Fitting an antibody to an acidic patch on a DUF3006 protein

An acidic protein surface is an awkward thing to bind. Its carboxylates are comfortable in water, and an antibody that covers them must replace that water with suitable partners. The target here, a DUF3006 domain-containing protein from Selenomonadaceae, adds a complication: arginines and tyrosines lie among the acids.

Target sequence: MISAYIDRYEGNLAVLLLGEEMKKVNFPREFLPEDVDEGDYIKIDIALDKEANDAAEQEALELLRD

Starting antibody Fv: VH: EVQLVQSGAEVKKPGESLRISCKGSGYTFTDYSITWVRQMPGKGLEWMGRINPSKSRTNYSPSFQGHVTISADKSISTAYLQWSSLKASDTAMYYCARRGDMASGGGGYWGQGTLVTVSS VL: DIQMTQSPSSLSASVGDRVTITCRASQSNELHLNWYQQKPGKAPKLLIYAASKLQSGVPSRFSGSGSGTDFTLTISSLQPEDFATYYCQQRDSSRYYTFGQGTKVEIK

Predicted starting complex, target first:
Amino acid sequence: MISAYIDRYEGNLAVLLLGEEMKKVNFPREFLPEDVDEGDYIKIDIALDKEANDAAEQEALELLRD
Amino acid sequence: EVQLVQSGAEVKKPGESLRISCKGSGYTFTDYSITWVRQMPGKGLEWMGRINPSKSRTNYSPSFQGHVTISADKSISTAYLQWSSLKASDTAMYYCARRGDMASGGGGYWGQGTLVTVSS
Amino acid sequence: DIQMTQSPSSLSASVGDRVTITCRASQSNELHLNWYQQKPGKAPKLLIYAASKLQSGVPSRFSGSGSGTDFTLTISSLQPEDFATYYCQQRDSSRYYTFGQGTKVEIK
């Protein structure tokens, strides 16, 4: 889990400062929760999507039949 | 250059309505919230509330909730502070301010103030 | 709700003095702790942001320190143009801002 600070907006992008080192990243505003504003902290949760990976593998196996 | 320019001084009577304005320039208006601050004669600074212009989201200090309305017209980069019925105790200087940001050095931009005098 | 208590409410000092103003917040948020200077008839001017960062164009005799709930503005050598009222300000986690009641710095 990454703590991030919404430093400002630049049009359709938000400038986020990630972690304790305040690493700058431009992030699309549309993916931010509707209830956040500039000056707020947010949590970013990143994890492997095992279900999506398994589904993709299953689909590939179906295409190889016959 | 970031600038906030407020409307001119007002002299009003109790019970009258009033809307004062704060026009932002030198930046994209919808990228930052605007706050309103009251200063009664000889007194300190009081935070009244804020607006996020892109979402029209407002937050009010409990002391001002229901007494004032904060709004914005993003097509002309302008925020407003409005009373439906002024009281003599509303006599004060009113400032608008834009939030600074951490990445570009703090910021902190203020309008020049609007003096509102409410007397019978 | 955040309460901000400044001390002292006023002080008298001479040019060259070291001046210390304190601000106690009911809740910690260092990224939103600012110090402002206001002279009569003028809008407030930002001096310090994020508790300790000096705003561009502000003389280095101004400094901010502190963490948690206790914060300090220091003027290392008071100058004639520093006689003013000083305010701390903090934003709480519910997007509400609070100013301290102010500290008036006067000529002795």

All structures and binding outcomes here are computed, not measured. Numbering runs sequentially along each chain rather than following an antibody scheme. Antibody residues are marked VH or VL, and each candidate is built on and compared with the current lead, initially the starting design.

The first candidate changes VH tyrosine 32 to glutamine and VL arginine 95 to alanine. The tyrosine rests against target Arg8, while the arginine forms salt bridges with target Asp37 and Asp40. By the model, this candidate is less likely to bind. It has no reliable pose; lost charge pairing is a plausible cause, but either mutation could be responsible.

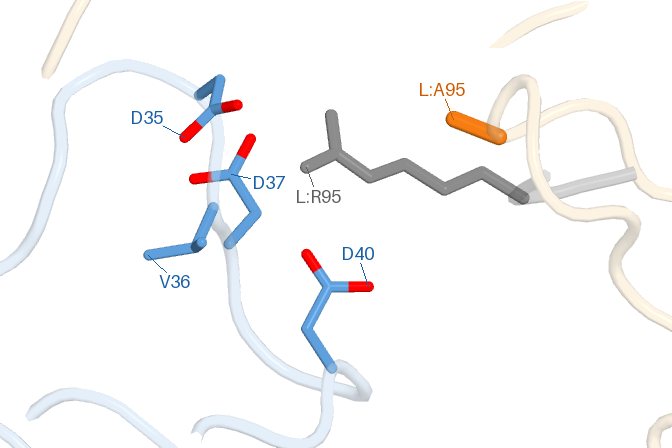
VL arginine 95 to alanine near target Asp35, Asp37 and Asp40, with the old side chain gray, the new one orange and target residues blue. Throughout, dashed lines are the polar contacts of just the one model drawn; the text follows the consensus of the predictions, so the two can differ.

Next come VH lysine 55 to aspartate and VH methionine 102 to proline. The lysine hydrogen-bonds to the backbone of target Glu34. The methionine lies against target Tyr5 and Leu17, its backbone bonding to Asp7. Binding is predicted to be less likely, and no clear pose emerges. The aspartate may be repelled by nearby acids, or proline's lack of a backbone NH may matter.

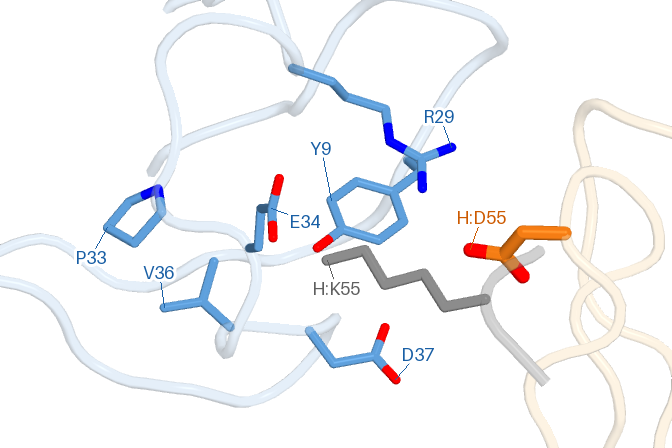
VH lysine 55 to aspartate near target Glu34, Val36 and Asp37.

VL glutamate 30 to aspartate shortens a CDR-L1 side chain that has no lasting contact with the target. The modelled chance of binding stays about the same. Aspartate also makes no steady contact, which probably explains the indifference.

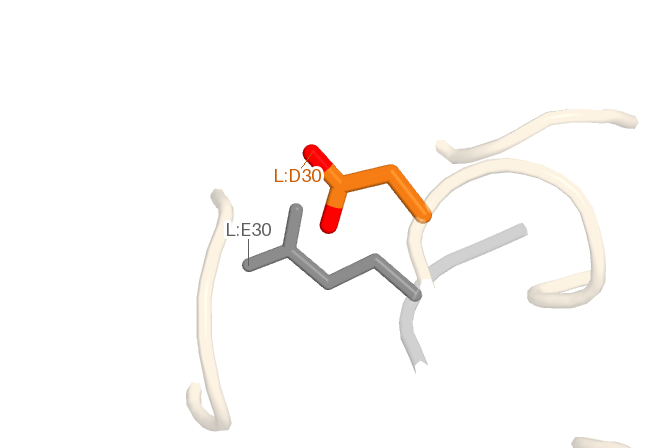
VL glutamate 30 to aspartate, with no target residue close enough to draw.

Another candidate pairs VH threonine 30 to glutamine with VL arginine 91 to asparagine. The threonine grazes target Tyr9 and Arg29; the arginine bonds to target Gly39's backbone and pairs with Asp40. This one is about as likely to bind, by the model. Glutamine only brushes Arg29 and asparagine loses contact, while VL His32 shifts its hydrogen bond from target Gly39 to Tyr41. The salt bridge seems dispensable.

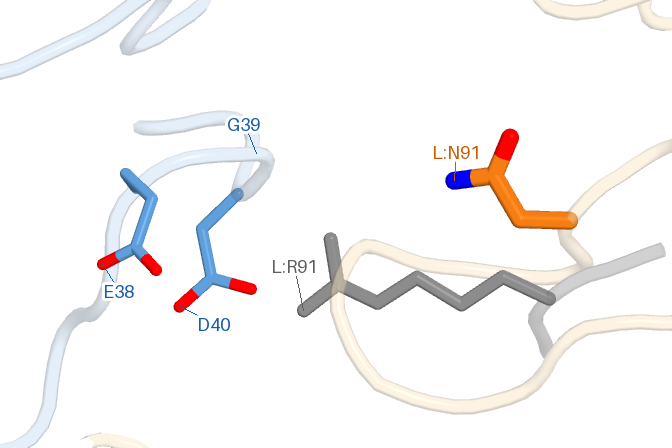
VL arginine 91 to asparagine near target Glu38, Gly39 and Asp40.

VL arginine 91 to proline removes the same links to target Gly39 and Asp40, with no accompanying mutation. The prediction hardly moves. Proline makes no stable contact, but VL Ser94 now hydrogen-bonds to Asp40 and may compensate.

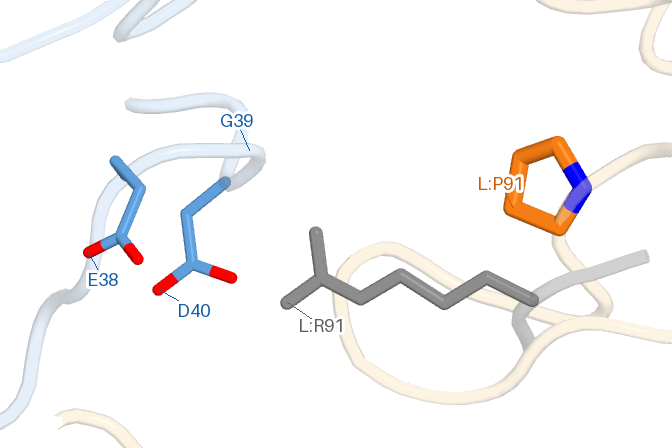
VL arginine 91 to proline near target Glu38, Gly39 and Asp40.

VH serine 33 to proline arrives with VH serine 54 to arginine. The former serine holds target Glu38 through both backbone and side chain, and the latter hydrogen-bonds to target Arg29. The model rates this pair less likely to bind and cannot place it with confidence. Proline cannot donate serine's hydrogen bonds, and arginine would face a like charge, so both are suspects.

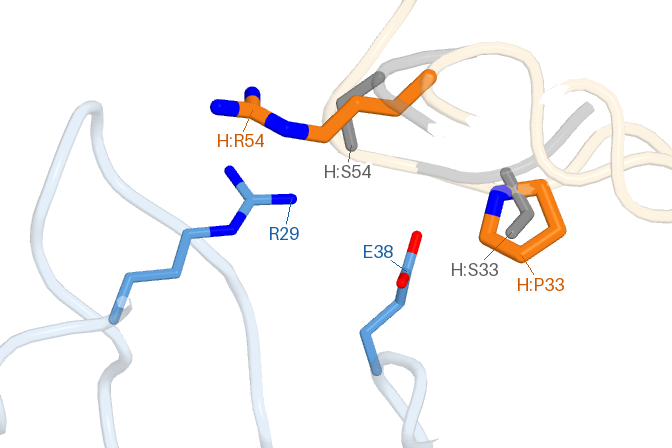
VH serine 54 to arginine and VH serine 33 to proline, with target Arg29 and Glu38.

The next pair is VH aspartate 31 to tyrosine and VH methionine 102 to glycine. The aspartate touches target Tyr9 and Glu10 and bonds to Gly11's backbone, while the methionine covers target Tyr5 and Leu17. This candidate is more likely to bind, by the model, and becomes the current lead. Tyrosine lies against target Arg8 and Glu10, glycine makes only glancing contact, and VH Arg99 gains a salt bridge to target Glu38. Removing an acid beside Glu10 may help, as may a more flexible CDR-H3, but the credit is shared.

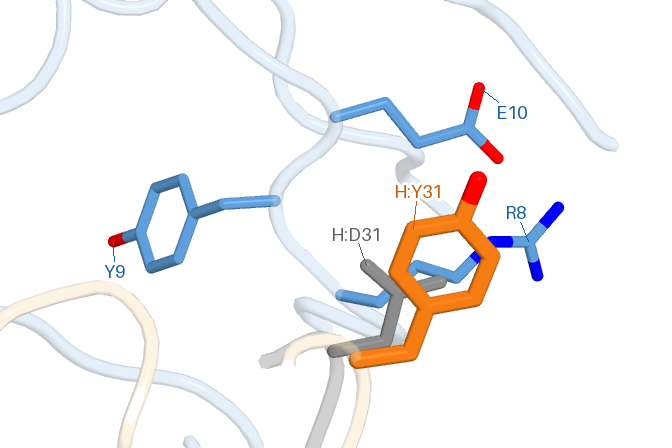
VH aspartate 31 to tyrosine by target Arg8, Tyr9 and Glu10, with the earlier antibody laid onto the candidate's pose.

VL arginine 95 to proline replaces a residue that bonds to target Asp35's backbone, leans on Asp37 and pairs with Asp40. Predicted binding becomes far less likely, with no dependable pose. Together with the earlier alanine candidate, this suggests the acidic loop needs a cation here, though proline could also distort CDR-L3.

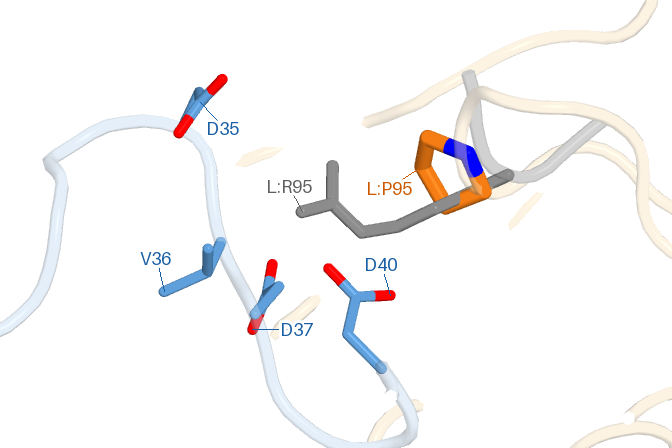
VL arginine 95 to proline, laid onto the current lead's pose near target Asp35, Asp37 and Asp40.

VH tyrosine 31 to tryptophan enlarges the ring against target Arg8 and Glu10. The model finds binding about equally likely. Tryptophan touches the same residues, so either flat face seems to serve, and tyrosine stays.

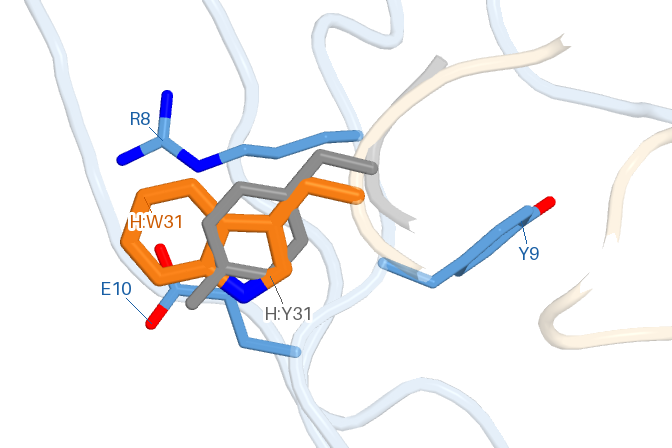
VH tyrosine 31 to tryptophan by target Arg8, Tyr9 and Glu10.

In CDR-L1, VL histidine 32 to tyrosine changes a ring that sits against target Tyr41. By the model, the candidate is more likely to bind, and it takes over as the current lead. Tyrosine keeps that contact and adds a hydrogen bond to target Gly39's backbone, probably helped by its longer reach.

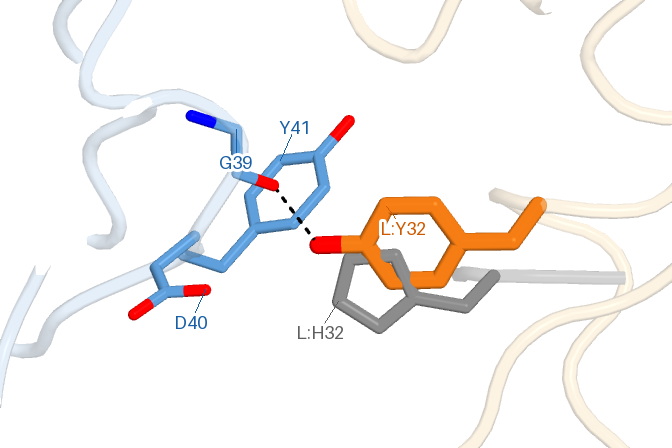
VL histidine 32 to tyrosine near target Gly39, Asp40 and Tyr41.

VH threonine 30 to histidine comes with VH serine 33 to threonine. The threonine skims target Tyr9, and the serine hydrogen-bonds to target Glu38. The result is far less likely to bind, by the model, and its pose is unresolved. An extra methyl group may crowd the Glu38 site, although the histidine cannot be ruled out.

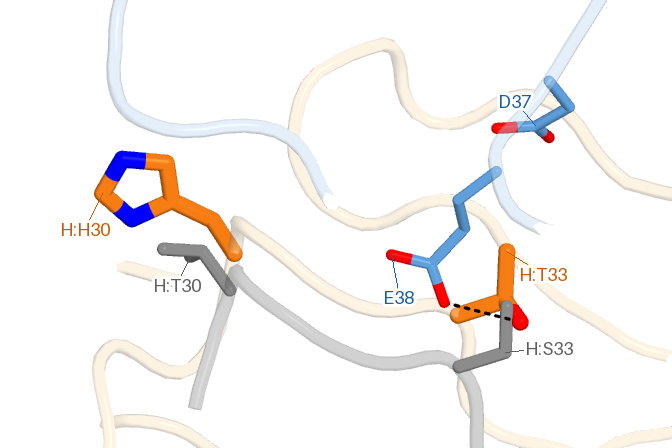
VH serine 33 to threonine and VH threonine 30 to histidine, with target Asp37 and Glu38.

VH tyrosine 31 to glutamine swaps the ring against target Arg8 and Glu10 for a flexible amide. The computed chance of binding falls. Glutamine touches Arg8 and Tyr9 and gains a backbone hydrogen bond to Tyr9, but leaves Glu10, and VH Arg99 loses its salt bridge to target Glu38. Given the tryptophan result, this position appears to prefer an aromatic face.

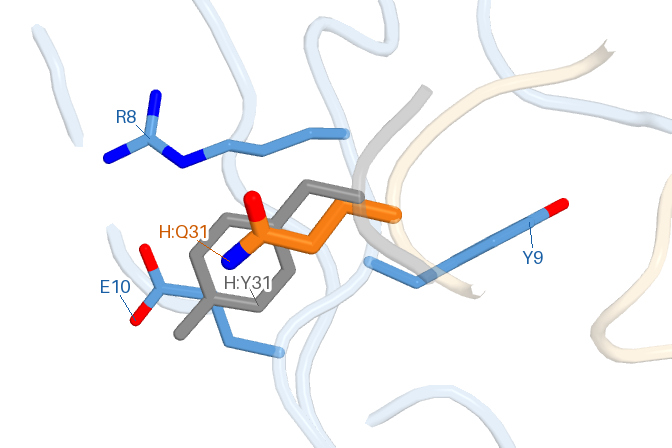
VH tyrosine 31 to glutamine by target Arg8, Tyr9 and Glu10.

VH serine 54 to aspartate puts a negative charge on the residue that hydrogen-bonds to target Arg29. The model judges it more likely to bind, making it the current lead. The hydrogen bond becomes a salt bridge, the likely source of the gain, even though VH Lys55 now sits near Arg29's like charge.

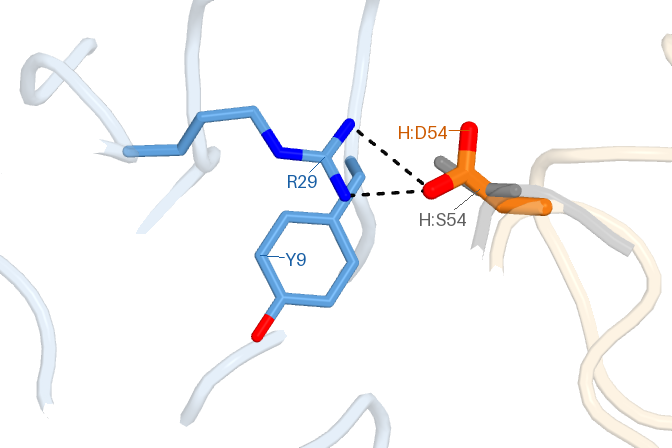
VH serine 54 to aspartate near target Tyr9 and Arg29.

In CDR-H3, VH serine 104 to tryptophan replaces a small residue that nestles against target Tyr5 and Tyr41 and hydrogen-bonds to both. This candidate is less likely to bind, by the model. Tryptophan loses those bonds and merely grazes Tyr5, suggesting that it is too bulky for the spot.

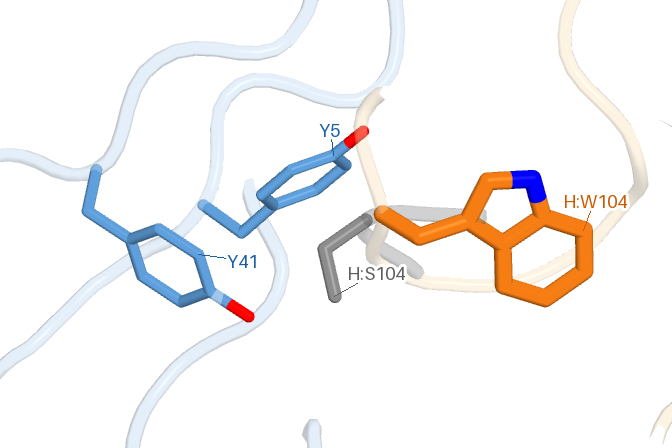
VH serine 104 to tryptophan near target Tyr5 and Tyr41.

VL leucine 31 to methionine alters a hydrophobic contact with target Tyr41. Predicted binding is essentially unchanged. Methionine rests on the same ring, apparently doing the same job, and leucine stays.

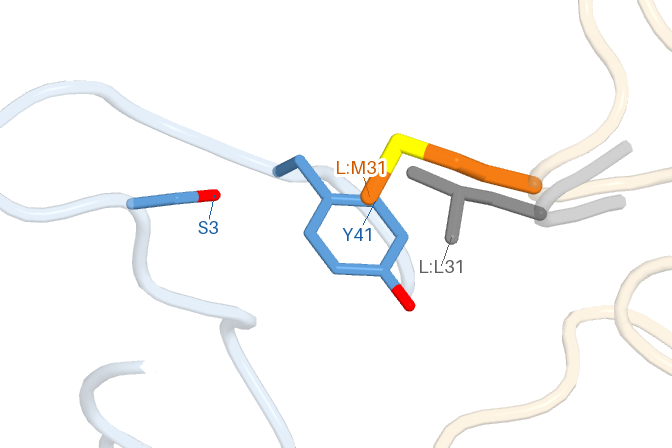
VL leucine 31 to methionine near target Ser3 and Tyr41.

VH tyrosine 32 to arginine is combined with VH lysine 55 to asparagine. The tyrosine now only brushes target Asp7, Arg8 and Glu38. The lysine bonds to target Tyr9 and the Val36 backbone but lies close to Arg29. The combination is more likely to bind, by the model, and becomes the current lead. Arginine pairs with target Asp7 and bonds to its backbone, despite having Arg8 nearby, while asparagine hydrogen-bonds to target Asp37. The new salt bridge, reduced repulsion from Arg29, or both could explain the gain.

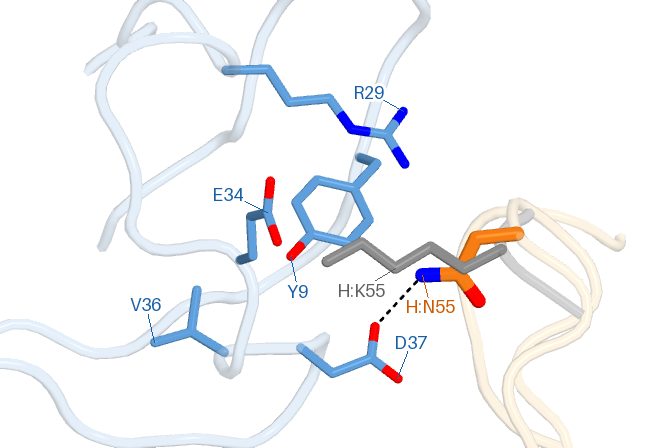
VH lysine 55 to asparagine among target Tyr9, Arg29, Val36 and Asp37.

VL arginine 95 to lysine changes the cation that contacts target Asp35, Asp37 and Asp40. Binding remains about as likely in the model, so arginine stays. Lysine keeps the Asp35 backbone bond and the Asp40 salt bridge, suggesting that a long, positive side chain matters more than its exact shape.

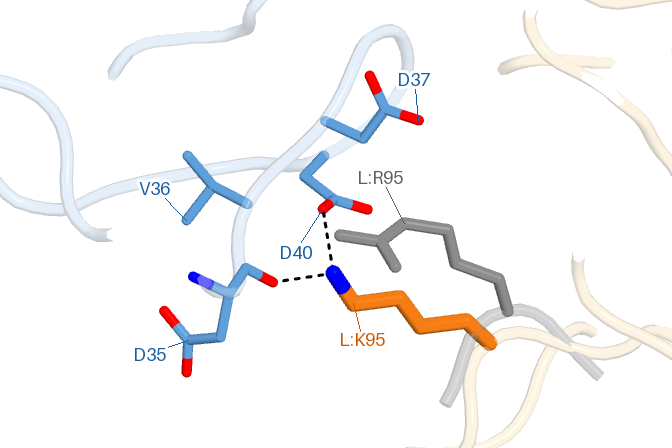
VL arginine 95 to lysine near target Asp35, Asp37 and Asp40.

VH aspartate 54 to glutamine neutralizes the residue that touches target Tyr9 and pairs with Arg29. By the model, binding becomes less likely. Glutamine hydrogen-bonds to Arg29 and to Tyr9's backbone, while VH Arg57 loses its salt bridge to target Asp37. As with serine, neutral bonds seem a poorer match than an opposite charge.

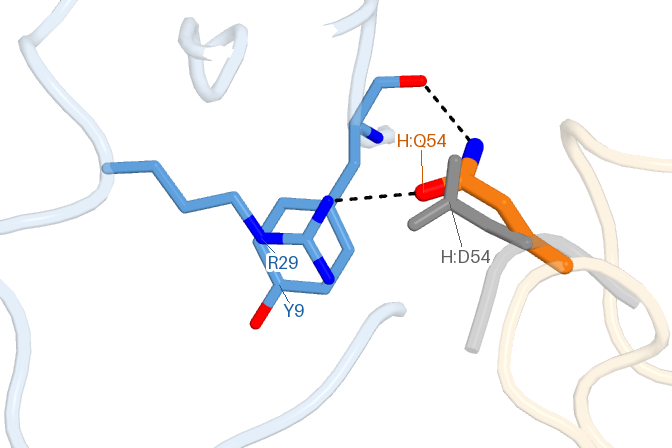
VH aspartate 54 to glutamine near target Tyr9 and Arg29.

The best design overall carries VH Tyr31, Arg32, Asp54, Asn55 and Gly102, plus VL Tyr32. By the model it is far more likely to bind than the starting antibody, although its predicted interface is only moderately confident.

Final antibody Fv: VH: EVQLVQSGAEVKKPGESLRISCKGSGYTFTYRSITWVRQMPGKGLEWMGRINPDNSRTNYSPSFQGHVTISADKSISTAYLQWSSLKASDTAMYYCARRGDGASGGGGYWGQGTLVTVSS VL: DIQMTQSPSSLSASVGDRVTITCRASQSNELYLNWYQQKPGKAPKLLIYAASKLQSGVPSRFSGSGSGTDFTLTISSLQPEDFATYYCQQRDSSRYYTFGQGTKVEIK

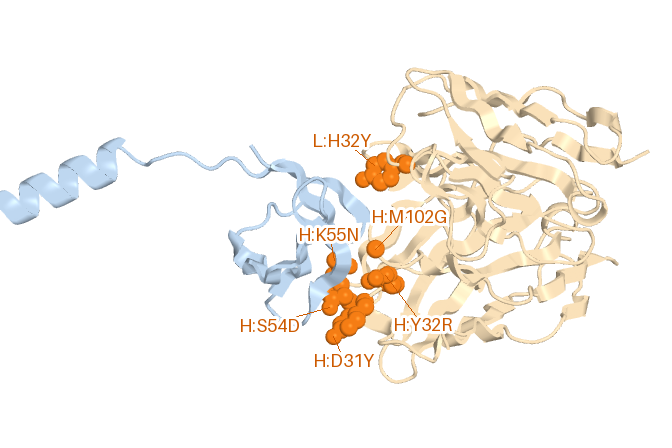
The final complex, with the target pale blue, the antibody pale orange and side chains that differ from the start as orange spheres.

The predictions favor matching this target's charges locally. VH Arg32, Arg50, Arg57 and Arg99 meet target Asp7, Asp37 and Glu38, supported by hydrogen bonds from VH Ser33, Asn52 and Asn55. VL 95 needs arginine or lysine for target Asp40, whereas VL 91 tolerates losing its charge. Target Arg29 calls for an acid at VH 54.

Elsewhere, the model prefers an aromatic ring at VH 31 against target Arg8 and Glu10, and tyrosine at VL 32 beside target Gly39 and Tyr41, with leucine or methionine at VL 31. It argues against proline at VL 95, tryptophan at VH 104 and a neutral residue at VH 54. VH Ser33 is probably best left alone too, though it was only ever changed alongside another mutation.